# Substitutions in a minibinder against a HicB family antitoxin

The target is a bacterial HicB family antitoxin from a type II toxin-antitoxin system.

Target sequence: MERYIGILRKTRSSDFGVEFPDLPGCFSAGSTLEEARAMASEALRLHLDGLAEDGENQPAPSDLDDVEKGLRGKRGEDFYALVEVEAEPEEQKVVRVNITLEEKLLKEIDSAASQEGMTRSGFLAEAARRSMSKARSTRPKSRARARRS

Starting binder: MEYELYYKKEIDGDTFFVAIKVKEKENKLYIKMALAVVSKDGKSKVIHRITMVKPIKSEEEKKYLRENVDKIIEELVKKADEEIEEYAKRKR

In silico complex, binder last:
């Protein structure tokens, strides 16, 4: 199980926030400690999945002592605590989606999936992951959907 | 709802790619950013990443976030640009 030490913070005027010293850029929030911790578990899963997708190694979790030492003298919050957060299980949820495809294309997908020993869903997921990796090196900003006014 | 922004910058032969995604689903706000560099020798790596998950408590809050998503994206672009500048400065 993937577990990391999170730093829980809150000011009088803010929600609870969690951040992870071992995973810079991984954050969560919630209006209660319990909620912020649950959101942190999901944020961990998403962050670790992103690292794996990009071929990066998962950082080793720091010990609580090491995290606490790094926090000494860093005060400016009304409250903070150290919490151990377990990442949500990988692929724990299968989401049913409805898509529309041409019949001939679907047959080709099923044939290709079968040749590779995959389900339809597995084939589509892998193809999408491969395509998304290629897309990040092309066509930046051209497809952004900003809110009007 | 889902908003995506992709852009690139070239500095001293390196090309930086930024991907920003802001999504709301099942009363949660998801923010992801990845900043990658492709060096002039063709090698690439991700140099910065943000992942954030936050609950949305009401339909009114959901509407408010949709009306202010451009501010969220602007902050992420500013962060990405700062990281690009820092990385480029360190190489030269």
């Amino acid at each position: 199980m993937e577990r990391y030490i999170g730093i829980l913070r809150k000011t009088r005027s803010s929600d609870f926030g969690v951040e992870f010293p071992d995973l810079p850029g991984c954050f969560s929030a919630g209006s209660t400690l319990e909620e912020a911790r649950a959101m942190a578990s999901e944020a961990l899963r998403l962050h670790l999945d992103g690292l794996a997708e990009d071929g990066e190694n998962q950082p080793a979790p720091s010990d609580l002592d090491d995290v606490e030492k790094g926090l000494r003298g860093k005060r400016g919050e009304d409250f903070y605590a150290l919490v151990e957060v377990e990442a949500e299980p990988e692929e724990q949820k299968v989401v049913r989606v409805n898509i529309t495809l041409e019949e001939k294309l679907l047959k080709e997908i099923d044939s290709a999936a079968s040749q590779e020993g995959m389900t339809r869903s597995g084939f589509l997921a892998e193809a999408a992951r491969r395509s998304m990796s290629k897309a990040r090196s092309t066509r930046p900003k051209s497809r952004a959907r900003a809110r009007r006014s | 709802m889902e908003y995506e922004l992709y852009y690139k910058k070239e500095i001293d032969g390196d090309t930086f790619f930024v991907a920003i995604k802001v999504k709301e689903k099942e009363n949660k706000l998801y923010i992801k950013m990845a900043l990658a560099v492709v060096s002039k020798d063709g090698k690439s790596k991700v140099i910065h990443r943000i992942t954030m998950v936050k609950p949305i408590k009401s339909e009114e809050e959901k509407k408010y976030l949709r009306e202010n998503v451009d501010k969220i994206i602007e902050e992420l672009v500013k962060k990405a640009d700062e990281e690009i500048e820092e990385y480029a400065k360190r190489k030269r």

Every structure and outcome here is a computed prediction, with no laboratory measurement behind it.

## The strand pairing and its flanks

Round 1 combines Y7->R in the binder's first strand with V53->P in its fourth, and scores far below the starting sequence. Y7 has no steady target contact, but V53 makes backbone hydrogen bonds with target F27 and A29 and packs against target M39 and A43. The variant cannot be placed reliably. Proline lacks the amide hydrogen needed for strand pairing, so it is the likelier culprit, though the pair is not separated.

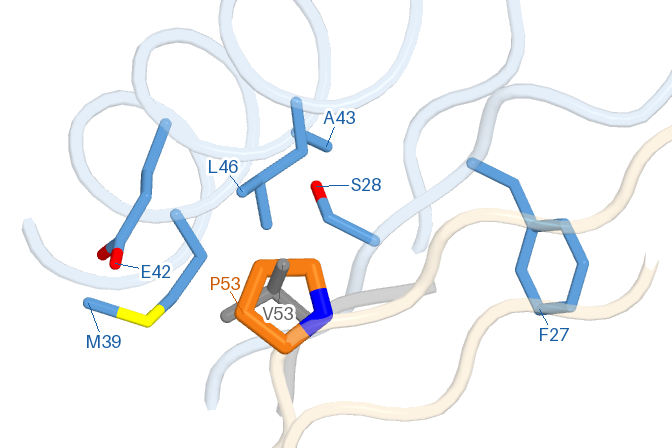
V53->P near target F27, M39 and A43, with the old side chain gray, the new one orange and target residues blue. These views use one predicted model apiece and draw its polar contacts as dashes; the text goes by what most predictions agree on, which may be fewer bonds.

Round 2 makes R49->H and V53->L, both in strand 4, and ranks about level with the parent sequence. Histidine trades arginine's salt bridges to target D54 and E56 for a hydrogen bond to D54. Leucine keeps the backbone pairing and also reaches target E42. The pose shifts, with neighboring contacts gained and lost, so opposing effects may cancel. Neither substitution is kept.

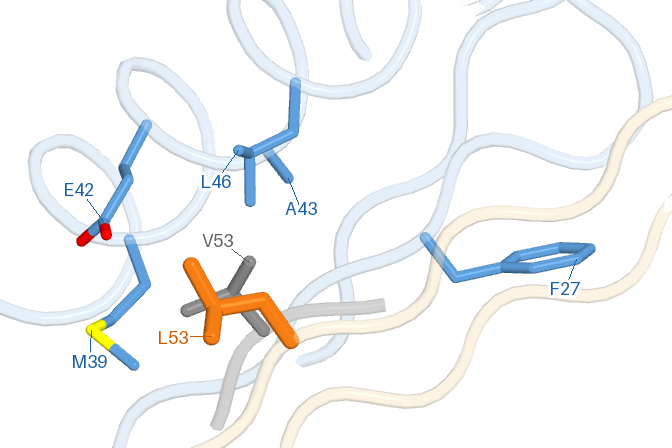
V53->L with target F27, M39, E42 and A43.

In round 3, Y30->F in strand 3 and E67->L in the binder's helix are together predicted to be harmful. Y30 hydrogen-bonds to target E42 and lies against E42 and L46, while E67 has no steady contact. No dependable pose emerges. Losing the tyrosine hydroxyl is a plausible cause, but E67->L may contribute.

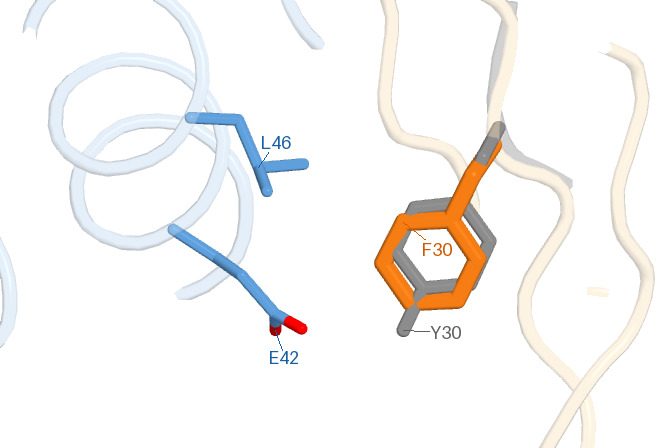
Y30->F beside target E42 and L46.

Round 4 tries V53->F alone, for a large predicted loss. Valine fits against target M39 and A43, whereas the phenylalanine variant has no trustworthy placement. Since leucine was tolerated in round 2, I infer that this space accepts an aliphatic side chain but not a bulky, rigid ring.

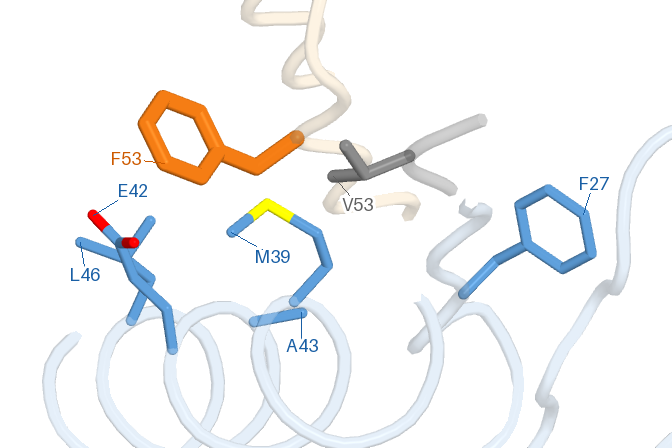
V53->F among target F27, M39, A43 and L46.

R66->Q, in round 5, is predicted to be harmless. Neither side chain at this helix position holds a steady target contact, and although the pose shifts, the charge seems dispensable. The parent sequence stays unchanged.

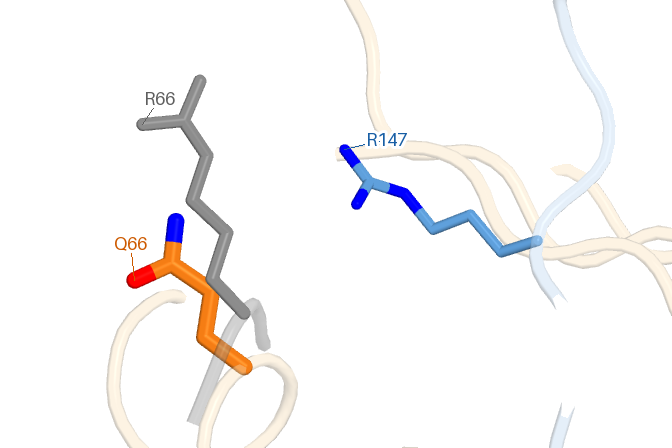
R66->Q with target R147.

Round 6 makes K54->R in strand 4, and the predicted effect is positive. Both side chains pack on target A29, and binder I50 now also meets target F27. Arginine keeps the charge and offers a broader, flatter end group, which may seat the strand better, although the contacts only hint at a reason. R54 joins the parent sequence.

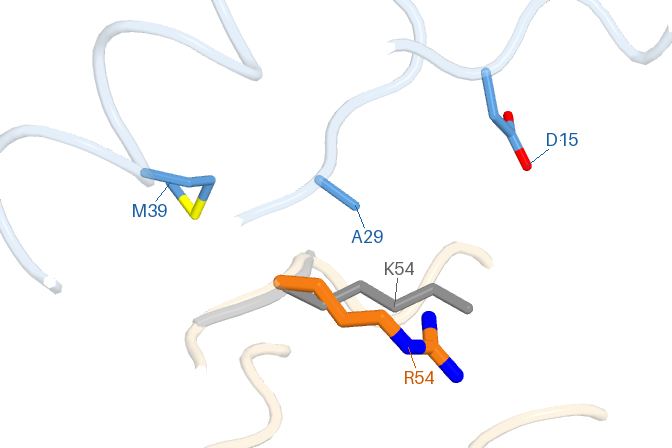
K54->R near target D15, A29 and M39.

Round 7, I50->K in the same strand, ranks lower than this new parent sequence. Lysine still lies against target F27, and binder R49 picks up a hydrogen bond to the backbone of target G50. The contacts do not account for the loss, but a branched hydrophobe probably suits both the strand and the aromatic ring better than a flexible, charged chain.

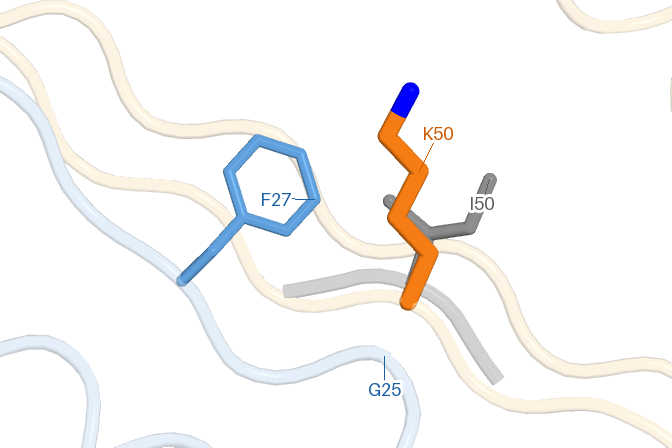
I50->K beside target G25 and F27, with the old binder laid onto the new pose.

## Strands 3 and 4 against the target helix

Round 8 pairs Y30->R with V53->S and scores far below the parent sequence. The original residues cover neighboring parts of the target helix, Y30 at E42 and L46, and V53 at M39, E42 and A43. The variant's position is uncertain. Arginine could in principle pair with E42, but both substitutions give up nonpolar packing surface, and either could be responsible.

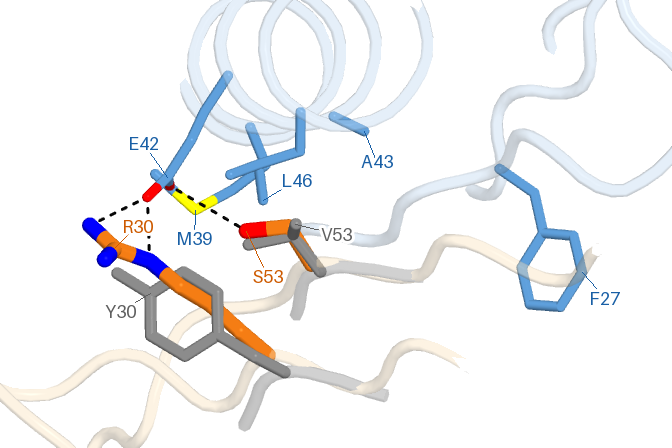
V53->S and Y30->R facing target M39, E42, A43 and L46.

In round 9, T51->V and M52->K in strand 4 bring a predicted loss. Valine preserves threonine's backbone hydrogen bonds to target G25 and F27 and its packing on A43, L46 and H47, but cannot make the side-chain hydrogen bond to H47. Lysine, like methionine, rests on target F27. The missing hydroxyl is the visible difference, though the added charge could also matter.

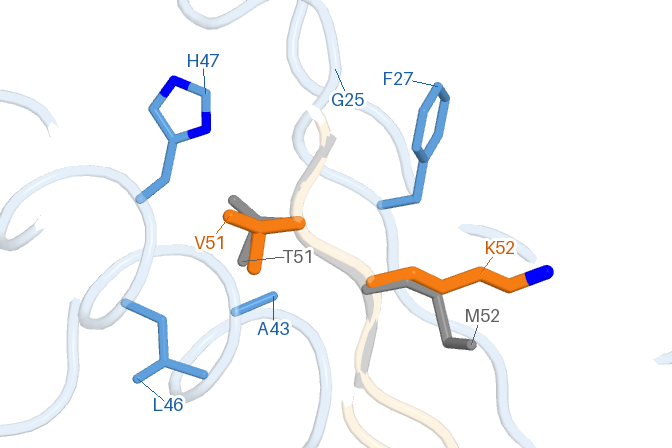
T51->V and M52->K near target F27, L46 and H47, with the old binder laid onto the new pose.

Round 10 combines Y30->S and R54->Q, and the predicted effect is strongly negative. Serine loses the hydrogen bond and packing at target E42 and only grazes L46. Glutamine merely brushes target A29 and M39, where arginine packed on A29. Binder K28 gains packing on E42, but that apparently cannot make up for two thinned contacts.

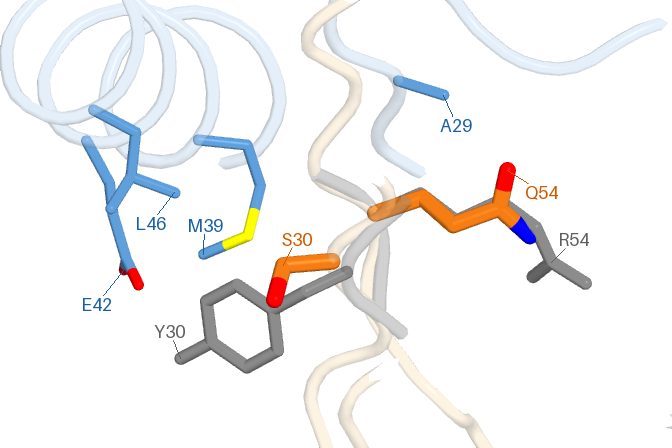
Y30->S and R54->Q with target A29, M39, E42 and L46.

Y30->F returns in round 11 alongside R49->W, and the pair ranks far lower than the parent sequence. No reliable complex is predicted. Phenylalanine cannot hydrogen-bond to target E42, and tryptophan cannot replace the salt bridges from R49 to target D54 and E56. Removing polar partners at both acidic sites may be too much, though neither substitution is tested alone.

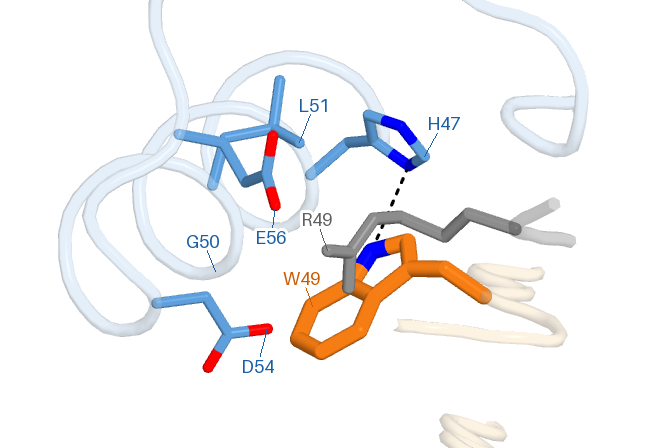
R49->W near target H47, L51, D54 and E56.

## The rim of the interface and the supporting sheet

Round 12 makes A34->V in strand 3 and yields a predicted gain. Alanine has no steady target contact, and valine just reaches target D54. So light a touch explains little; valine's preference for strands may also steady the sheet. V34 is carried forward.

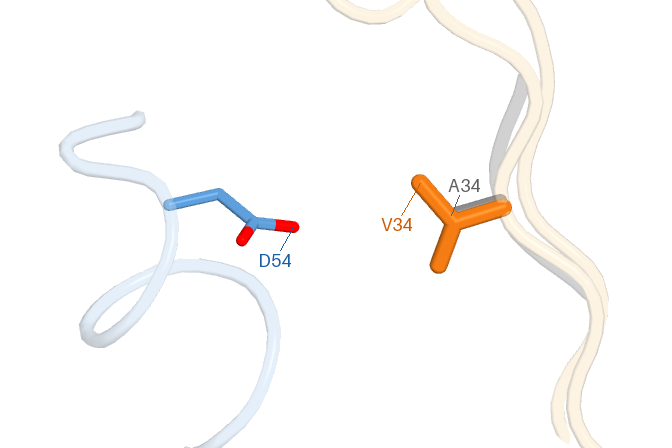
A34->V beside target D54.

With M52->G in round 13, the ranking is essentially unchanged. Methionine packs on target F27, glycine hardly meets it, and binder T51 loses its packing on target A43. The methionine side chain therefore seems to contribute little, although it stays in the parent sequence.

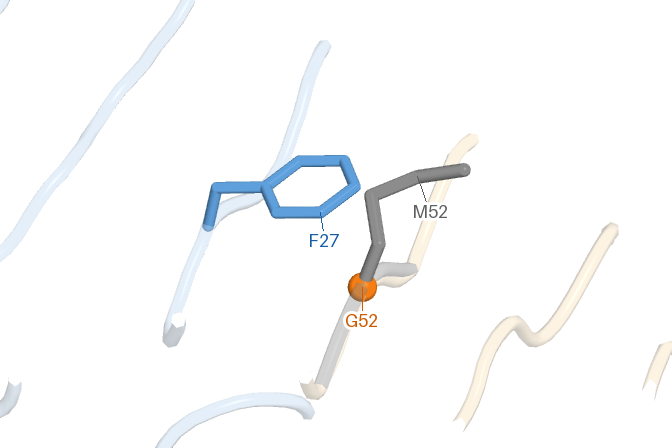
M52->G next to target F27.

Round 14 couples M52->G with H48->Y, also in strand 4, and is again predicted to be neutral. Histidine has no steady contact, and tyrosine only skims target G25. The same packing on target F27 and A43 fades, while binder R49 gains a hydrogen bond to the target G50 backbone. Tyrosine offers no evident benefit in this pairing, and neither substitution is kept.

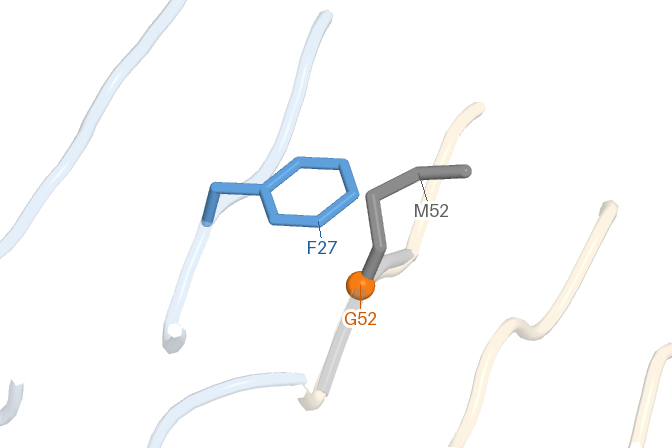
M52->G with target F27, in the variant that also carries H48->Y.

V38->I in strand 3, in round 15, scores about even with the parent sequence. Neither side chain steadily touches the target, and both are branched hydrophobes suited to a strand. A salt bridge appears between binder K32 and target E53 without lifting the ranking, and V38 remains.

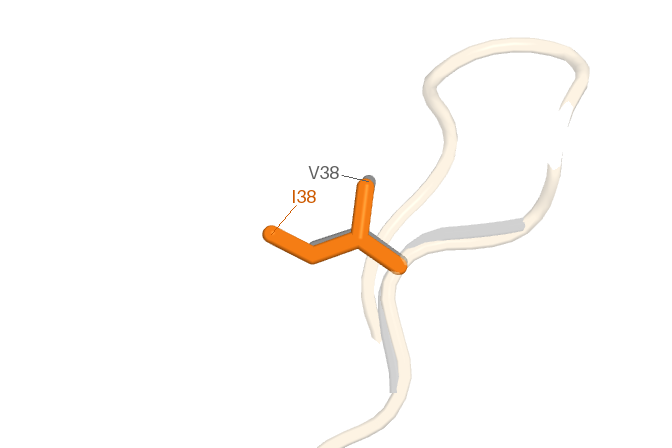
V38->I, with no target residue close enough to be drawn.

Round 16 makes K28->M in strand 3, which is predicted to be very harmful. Methionine retains the packing on target M39 but loses lysine's salt bridge to target E42. The bridge from binder K32 to target E53 appears again and does not compensate. Because this substitution stands alone, it is good evidence that the model favors a positive charge facing E42.

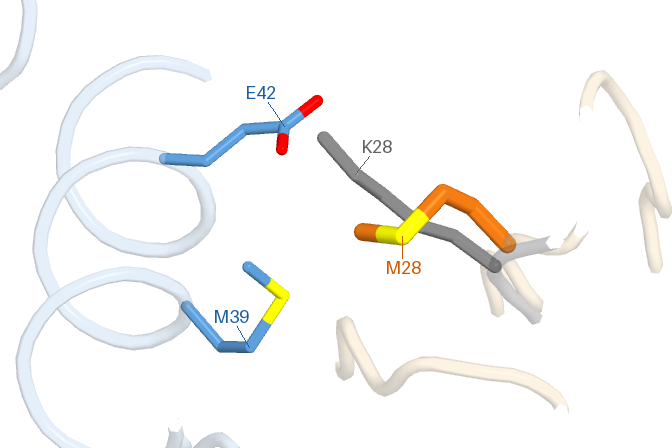
K28->M beside target M39 and E42.

In round 17, Y6->E in strand 1 and H48->Y in strand 4 score above the parent sequence. Neither position has a steady target contact before or after. Binder K32 bridges to target E53, but it also did so in rounds 15 and 16 without a gain, so the contacts leave this result unexplained. An indirect effect through the binder's sheet is possible. Both substitutions are carried forward.

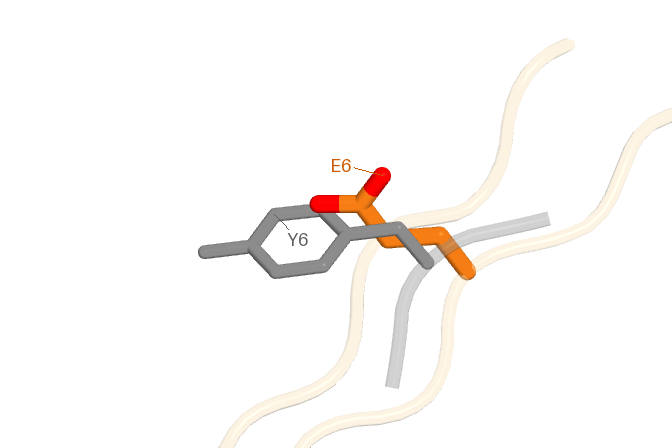
Y6->E, with no target residue within drawing range.

Round 18 applies the reversions V34->A and R54->K, and ranks lower. Alanine gives up the light touch on target D54, lysine only glances off target A29 and M39, and the bridge from binder K32 to target E53 disappears. This agrees with the separate predicted gains in rounds 6 and 12, so V34 and R54 stay.

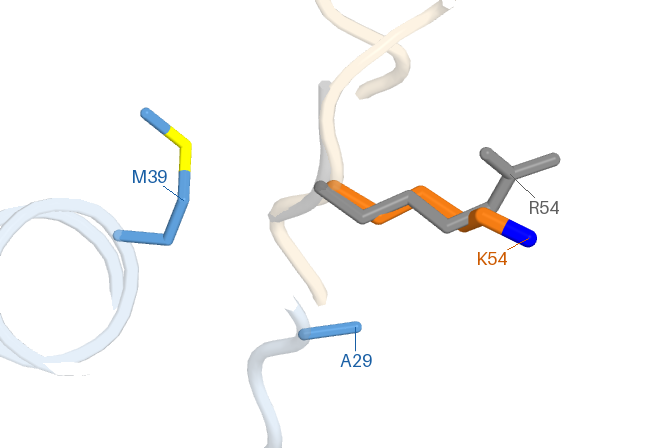
R54->K near target A29 and M39.

## The interface as a whole

The best design comes from round 17 and carries Y6->E, A34->V, H48->Y and K54->R. It ranks far above the starting binder, and its interface is predicted with confidence.

Final binder: MEYELEYKKEIDGDTFFVAIKVKEKENKLYIKMVLAVVSKDGKSKVIYRITMVRPIKSEEEKKYLRENVDKIIEELVKKADEEIEEYAKRKR

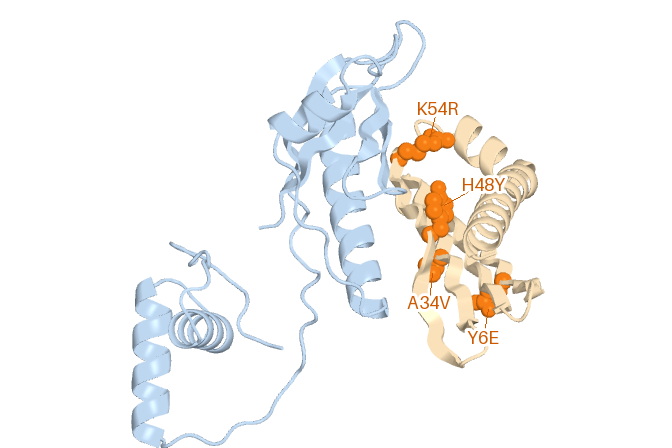
The whole final complex, with the target pale blue, the binder pale orange and side chains that differ from the start as orange spheres.

The predictions favor a binder that extends the target's sheet, with T51 and V53 pairing through their backbones to target G25, F27 and A29. Binder position 53 calls for a modest aliphatic side chain against the target helix, and threonine at 51 supplies a hydroxyl for target H47. Along the same strand, isoleucine is preferred to lysine at 50 and arginine to lysine at 54, while the side chain at 52 seems optional. Valine outranks alanine at 34, on the rim.

The target's acidic residues are best met by polar partners: binder K28 and Y30 at E42, and R49 at D54 and E56. The case for K28 is direct, while those for Y30, T51 and R49 rest on paired substitutions, and histidine at 49 was tolerated alongside L53. The predictions argue against neutralizing position 28 or putting an aromatic ring at 53 and, less certainly, against proline or serine at 53, tryptophan at 49, and losing the hydroxyl at 51 or the tyrosine at 30.